User: What chemical problem does this site on the Actinomycetes nuclear transport factor 2 family protein pose for a nanobody?

The target: MTDRSAVEDLANRYSLAYDTADLDGIEAAFTEDATFSMKIAGNDPMSFGPRAAIMDLMRNSLSSQTDQRRHVNSNLIVEGTEDGVTRTKHYLTLLATEDGQISLLSAGLYSAEIVEEGGTLRFRKLHLDLDKAY

The starting nanobody: EVQLQASGGGFVQPGGSLRLSCAASGSTSSIRILGWFRQAPGKEREFVSAISLGDDPTSYYADSVKGRFTISRDNSKNTVYLQMNSLRAEDTATYYCAPPRVGLAPTKDGYWGQGTQVTVSS

In silico complex, binder last:
Amino acid sequence: MTDRSAVEDLANRYSLAYDTADLDGIEAAFTEDATFSMKIAGNDPMSFGPRAAIMDLMRNSLSSQTDQRRHVNSNLIVEGTEDGVTRTKHYLTLLATEDGQISLLSAGLYSAEIVEEGGTLRFRKLHLDLDKAY
Amino acid sequence: EVQLQASGGGFVQPGGSLRLSCAASGSTSSIRILGWFRQAPGKEREFVSAISLGDDPTSYYADSVKGRFTISRDNSKNTVYLQMNSLRAEDTATYYCAPPRVGLAPTKDGYWGQGTQVTVSS
């Protein structure tokens, strides 16, 4: 049985880990065989996996940033659980602070497949549909 | 600082082949994935392909090029290659080499550097 609060905590822990450059926290959010994919402004999606490749993508991303990001998660929908896999959707509002200025970088929709491993929820699949590149 | 140099473009008839090269130099140890993006006139820049540079190489492809393009790497030369087969007019574009990043796809900020032109025309 997958708890809605645990699903929210997973999504929020992943976003906090990214926003604080906590690579171990990012890694812990995914199963070893996970995929992360993104579709940006209607273009063909990019898909990365397994977890080691996701971590390479995250390192590329974090090493290039000069701003402070806030990935704000909202509007969680738990669509159901089937064969131990919980499917969810939630919104992203992405803010950034740089040189004292706060801006809205993008907005998007996360779609996820979540499983339990050793008492902990992890993403097996995380897809981000972004309205705009940044 | 990292420098990425794309080369190998040219003119080819439909059904032909080209091989692109992306040579990386400078502080390359932080690049863990390297890939190709393309932009045709009047269109947005789009993802084409990428490859992991770590111990276990994994290749990624846009749906539009799967089965026709093959990405490969030679880490001893810090170089990534894109073998482009069965080329179509729709593949005509400037091809750019860049590391993929969350949130960054088509860009106007000079992130992409120079590209190499591929023209497929009868």

Model: The site mixes oily and polar surfaces. Target M38, F48, L57 and M58 offer hydrophobic packing, while nearby D56, N60 and S61 need hydrogen-bond partners if they are covered. The nanobody has to suit both, and it approaches with CDR1, CDR3 and part of its framework. All structures and outcomes here are computed, with no experiment behind them. Numbering runs sequentially along each chain rather than following an antibody scheme.

User: Binder L104, in CDR3, only grazes target I40 and M46. Does L104G make the binder less effective?

Model: No, it is predicted to be more effective, and this variant becomes the template. Glycine grazes the same residues, although binder Y60 loses its hydrogen bond to the backbone of target G49. Leucine was contributing little packing, and glycine's backbone freedom may let the loop settle more comfortably.

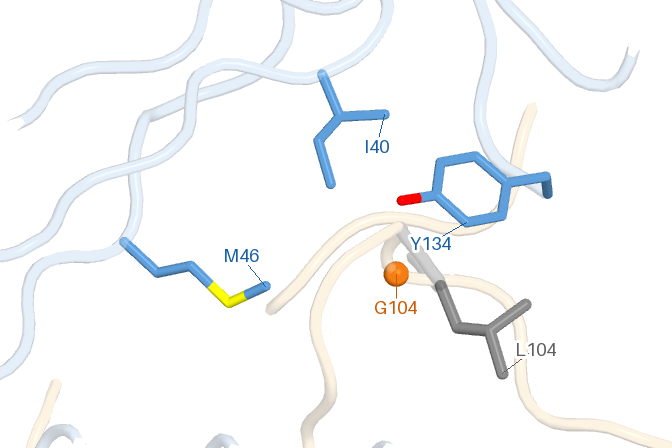
L104G near target I40, M46 and Y134, with the old side chain in gray, the new in orange and target residues in blue. Only one of the repeated predictions is pictured each time, with dashes for its possible hydrogen bonds; some don't hold up in repeat predictions, and the text doesn't count them.

User: In this template, CDR3's R101 rests on target S61, hydrogen-bonds to the Y134 backbone and lies close to R69. Should R101K be considered a gain-of-binding variant?

Model: Yes, it gains predicted binding and is carried forward. Lysine keeps the S61 contact and hydrogen-bonds to target S64 instead. It is still positive, but no longer sits close to target R69, so relief of charge repulsion is a plausible reason.

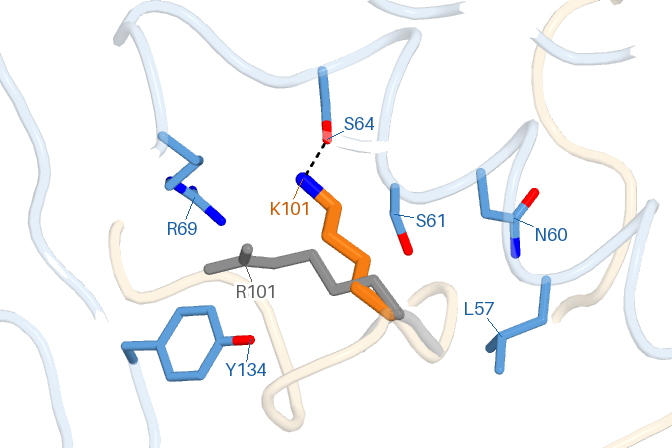
R101K with target S61, S64, R69 and Y134.

User: Binder G103 forms a backbone-to-backbone hydrogen bond with target Y134. Might G103W be expected to bind more poorly?

Model: Yes, far poorer binding is expected. Tryptophan lies against target S61, Q65, R69 and Y134, but the backbone bond disappears, and binder V102 shifts from target M38 to Y18. The large ring probably displaces the loop tip.

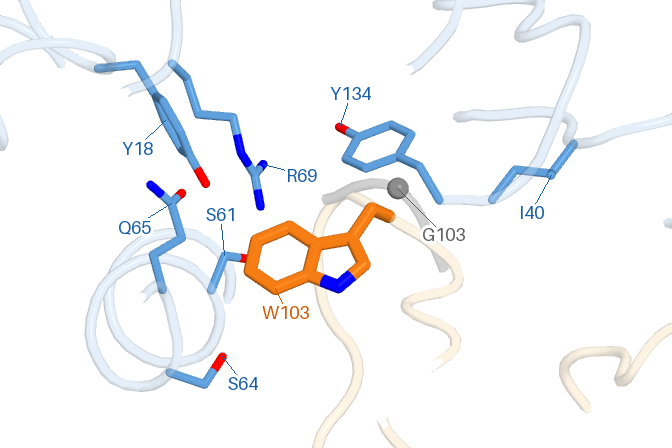
G103W among target Y18, S61, Q65, R69 and Y134.

User: P100F/G103I changes that glycine along with binder P100, which touches target F48 and bonds to N60 through its backbone. Is the pair less effective?

Model: Yes, much less by prediction, and the template stays. No reliable binding arrangement emerges, so there are no new contacts to interpret. Both substitutions add bulk and alter the loop's backbone preferences, but their effects cannot be separated.

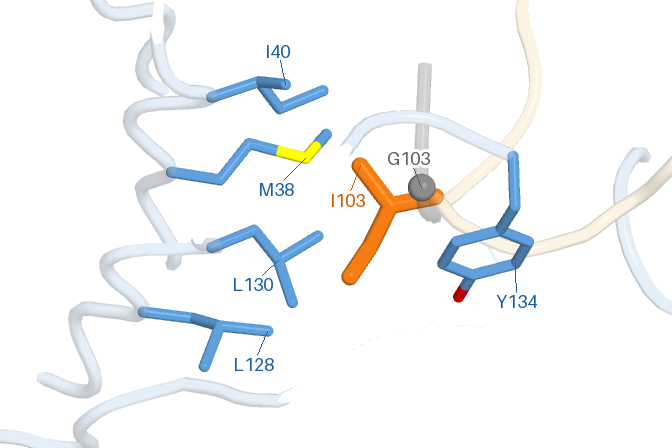
The G103I substitution with target M38, I40, L130 and Y134.

User: Binder G104 has only a light touch on target I40 and M46. Would G104P count as a gain in binding?

Model: No, it loses predicted binding. Proline packs against target Y134, but binder G103 loses its backbone bond to that residue and V102 loses its packing on target S61. The rigid ring seems to pull its neighbours out of place.

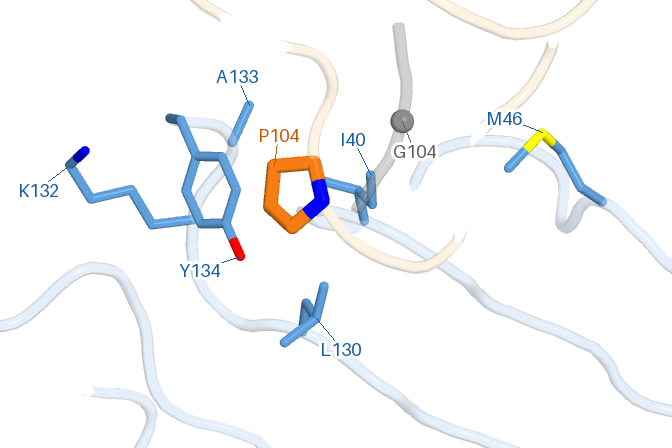
G104P near target I40, M46 and Y134.

User: P99, earlier in CDR3, just brushes target N60. Should we expect poorer binding from P99L?

Model: Yes, poorer binding is expected. Leucine makes fuller contact with N60, so the contacts alone don't explain the loss. Proline may help hold the loop's shape, and an oily side chain offers little to a polar amide.

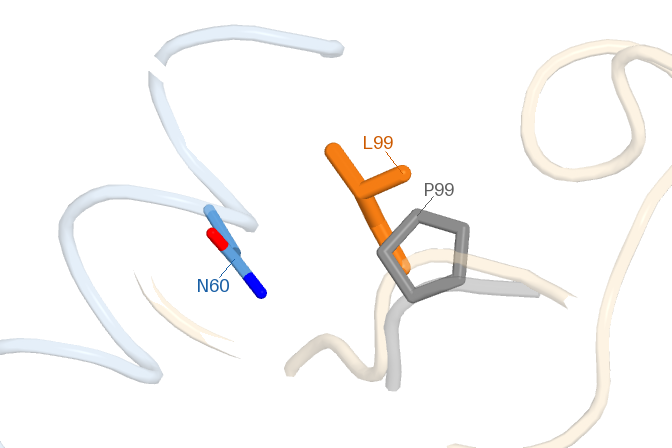
P99L beside target N60.

User: S52, in CDR2, has no steady contact with the target. Does S52T render the binder less effective?

Model: No, it is predicted to be about equally effective, and it is not kept. Threonine skims target A53, binder A50 meets target F48, and binder Y60 regains its bond to target G49. The extra methyl group apparently fits but adds little.

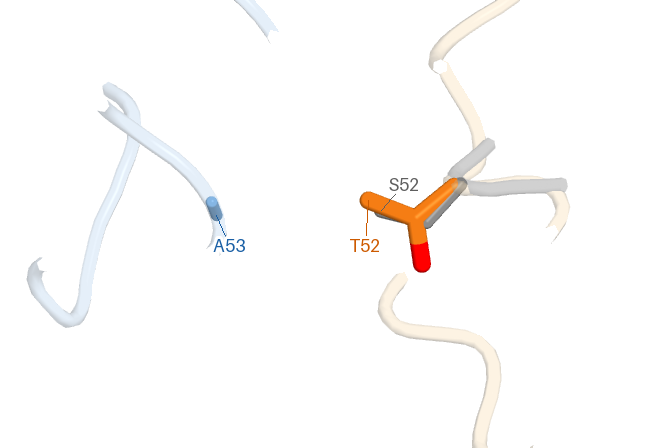
S52T beside target A53.

User: Binder K101 contacts target S61 and hydrogen-bonds to target S64. Is K101T a gain-of-binding variant?

Model: No, the predicted effect is roughly neutral, so lysine stays. Threonine retains the S61 contact without the hydrogen bond, while binder V102 trades target M38 for Y18. Neither that bond nor the positive charge looks essential, which fits the idea that lysine helped mainly by replacing arginine.

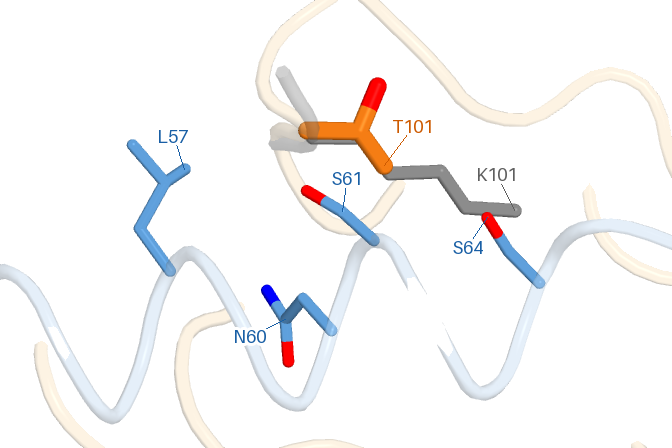
K101T with target N60, S61 and S64.

User: In CDR3, G104 grazes target I40 and M46, and A105 grazes target Y134. Might G104L/A105W bind more poorly?

Model: Yes, it should bind far more poorly. Leucine makes only glancing contacts, and tryptophan settles on target I40 and N43 as binder E46 loses its contact with N43. Restoring leucine undoes an earlier gain, so tryptophan's share of the loss is unclear.

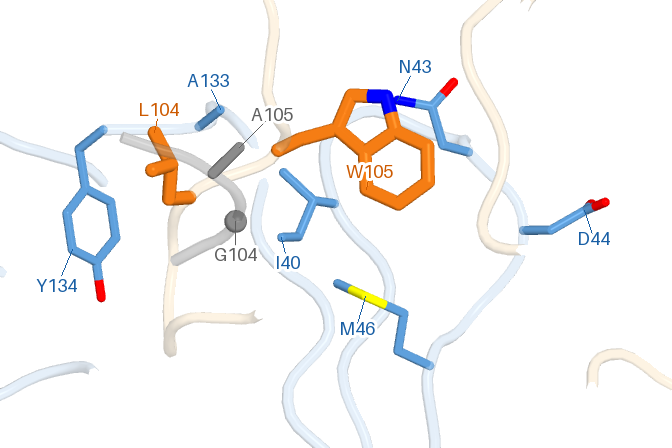
G104L/A105W near target I40, N43, M46 and Y134.

User: I33, in CDR1, lies against target F48, D56 and L57, with a backbone bond to N60, while binder S52 makes no steady contact. Does I33L/S52T make the binder less effective?

Model: No, the model finds it more effective, and both substitutions enter the template. Leucine keeps the same partners, and threonine brushes target A53 and D56. Binder P99 now packs against target N60 and Y60 bonds to target G49, while R32 loses its backbone bond to N60. Since S52T alone was neutral, leucine is the likelier contributor, perhaps because its branching fits better, though the two could cooperate.

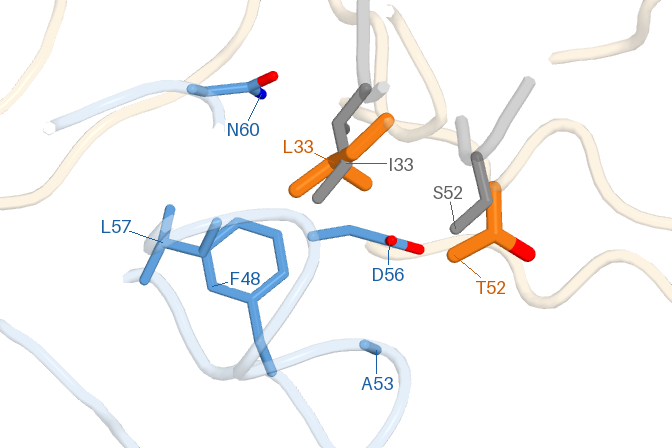
I33L/S52T with target F48, A53, D56, L57 and N60.

User: Should G104D, replacing the binder glycine that skims target I40 and M46, be considered a gain?

Model: No, a loss of binding is predicted. Aspartate lightly touches target I40, A133 and Y134, and binder K101 loses the bond it makes to the Y134 backbone in this template. A carboxylate finds no charged partner here. With leucine and proline also trailing glycine, the position seems to favor flexibility and minimal bulk.

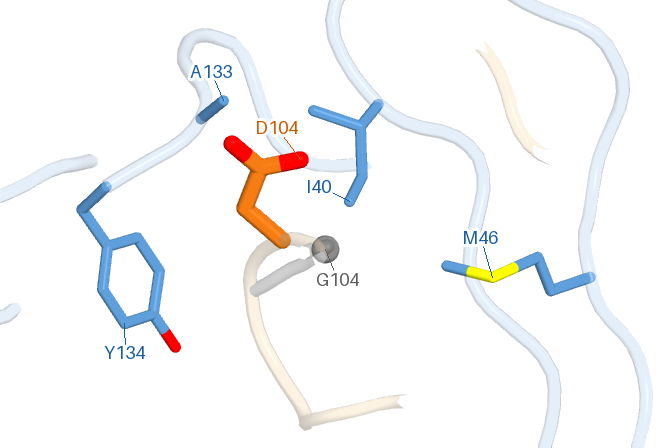
G104D near target I40, M46, A133 and Y134.

User: Binder L33 contacts target F48, D56 and L57, and binder P100 contacts F48. Both make backbone bonds to target N60. Might L33I/P100V bind more poorly?

Model: Yes, much poorer binding is expected. Both positions keep their partners, while binder P99 loses its packing on N60 and R32 regains its bond there. Those small shifts hardly explain so large a drop. Reverting to isoleucine and losing proline's rigidity could each contribute.

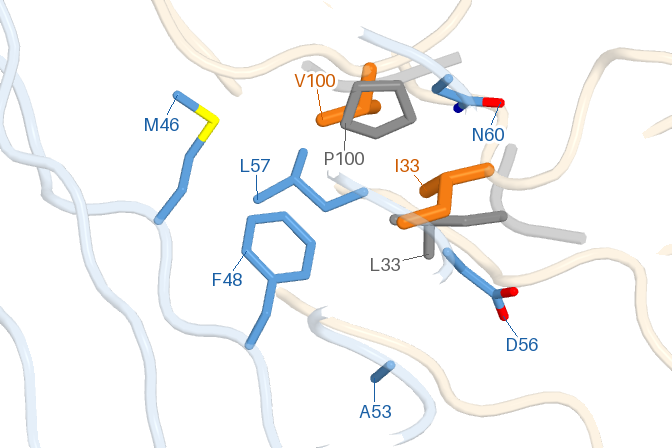
L33I/P100V with target F48, D56, L57 and N60.

User: L33K/V102I changes that same leucine and binder V102, which nestles among target F36, M38, L57, M58 and S61 and bonds to S61 through its backbone. Is this variant less effective?

Model: Yes, it is predicted to be far less effective, with no dependable bound structure. Lysine would bring a charge against target F48 and L57, and isoleucine might overfill valine's pocket. Either could be responsible.

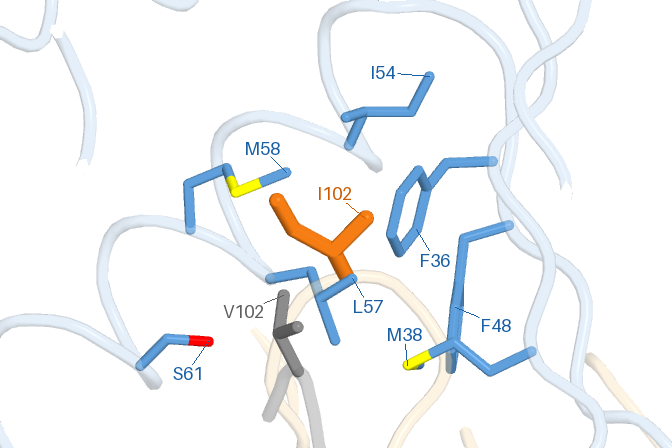
V102I, laid onto the earlier design's pose, among target F36, M38, L57, M58 and S61.

User: Binder T52 lightly touches target A53 and D56. Does T52H qualify as a gain-of-binding variant?

Model: No, it loses a great deal of predicted binding. Histidine packs against both residues and even hydrogen-bonds to D56, so the contacts give no clear explanation. Since serine and threonine are both tolerated, the ring may simply be too large.

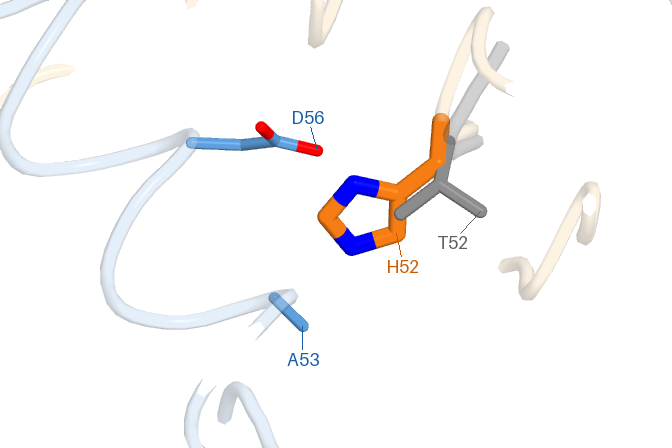
T52H beside target A53 and D56.

User: Might L33H be expected to bind more poorly, given the binder leucine's contacts with target F48, D56 and L57 and its backbone bond to N60?

Model: Yes, far poorer binding is expected. Histidine keeps the packing partners and adds target A53, but the N60 bond is gone. Binder K101 also loses its bond to target Y134, and V102 loses touch with target F36. A flat, polar ring probably fits this largely oily spot badly enough to disturb CDR3 as well.

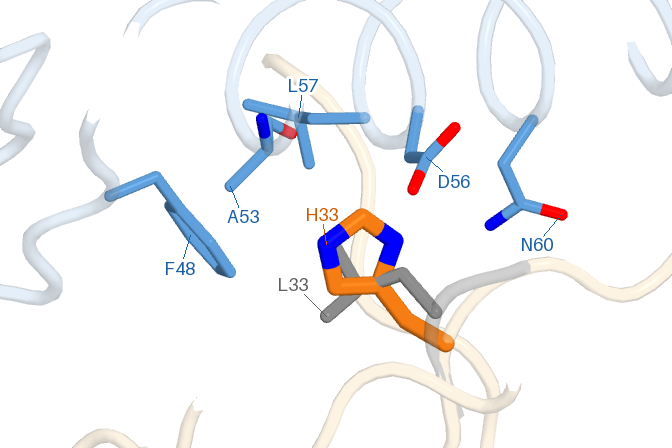
L33H with target F48, A53, D56, L57 and N60.

User: R32, in CDR1, rests on target D56, while binder K101 touches target S61 and bonds to the Y134 backbone. Does R32Y/K101L render the binder less effective?

Model: Yes, less effective in the prediction, so the template is unchanged. Tyrosine contacts target D56 and R59 and makes a backbone bond to N60. Leucine moves onto N60, giving up both of lysine's interactions, and binder P99 loses its packing there. Removing a positive charge beside D56 or putting an oily group on a polar surface could each be costly.

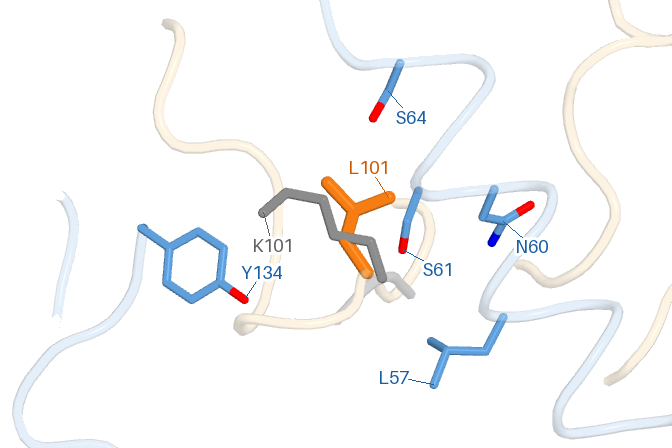
The K101L substitution with target N60, S61, S64 and Y134.

User: Which design comes out best overall?

Model: The one carrying I33L/S52T/R101K/L104G. Its predicted binding is far better than that of the starting nanobody, and its interface is modelled with confidence.

Its sequence: EVQLQASGGGFVQPGGSLRLSCAASGSTSSIRLLGWFRQAPGKEREFVSAITLGDDPTSYYADSVKGRFTISRDNSKNTVYLQMNSLRAEDTATYYCAPPKVGGAPTKDGYWGQGTQVTVSS

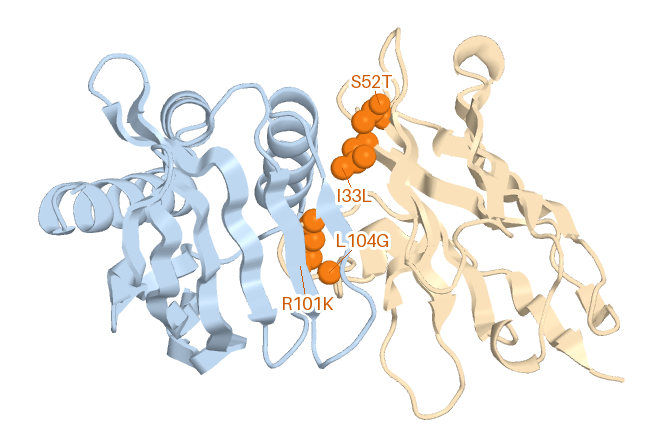
The final complex, with the target in pale blue, the binder in pale orange and side chains that differ from the start as orange spheres.

User: What does this target want from a binder?

Model: The predictions favor compact aliphatic side chains on its hydrophobic surfaces: binder L33 against target F48 and L57, and binder V102 among target F36, M38, L57 and M58. Backbone hydrogen bonds secure that packing, from binder L33 and P100 to target N60, V102 to target S61, and G103 to target Y134. Binder F47 and Y60 also cover target F48, and binder K108 forms a salt bridge with target E98, though those positions were not varied.

In the binder, the models prefer glycine at 103 and 104, proline at 99 and probably 100, a small hydroxyl-bearing residue at 52, and lysine or threonine at 101. They disfavor arginine at 101 near target R69, histidine at 33 or 52, and bulk, rigidity or negative charge where those two glycines sit. Added contacts often accompany poorer predicted binding here, so preserving the loop's shape and backbone bonds appears to matter more than covering extra surface.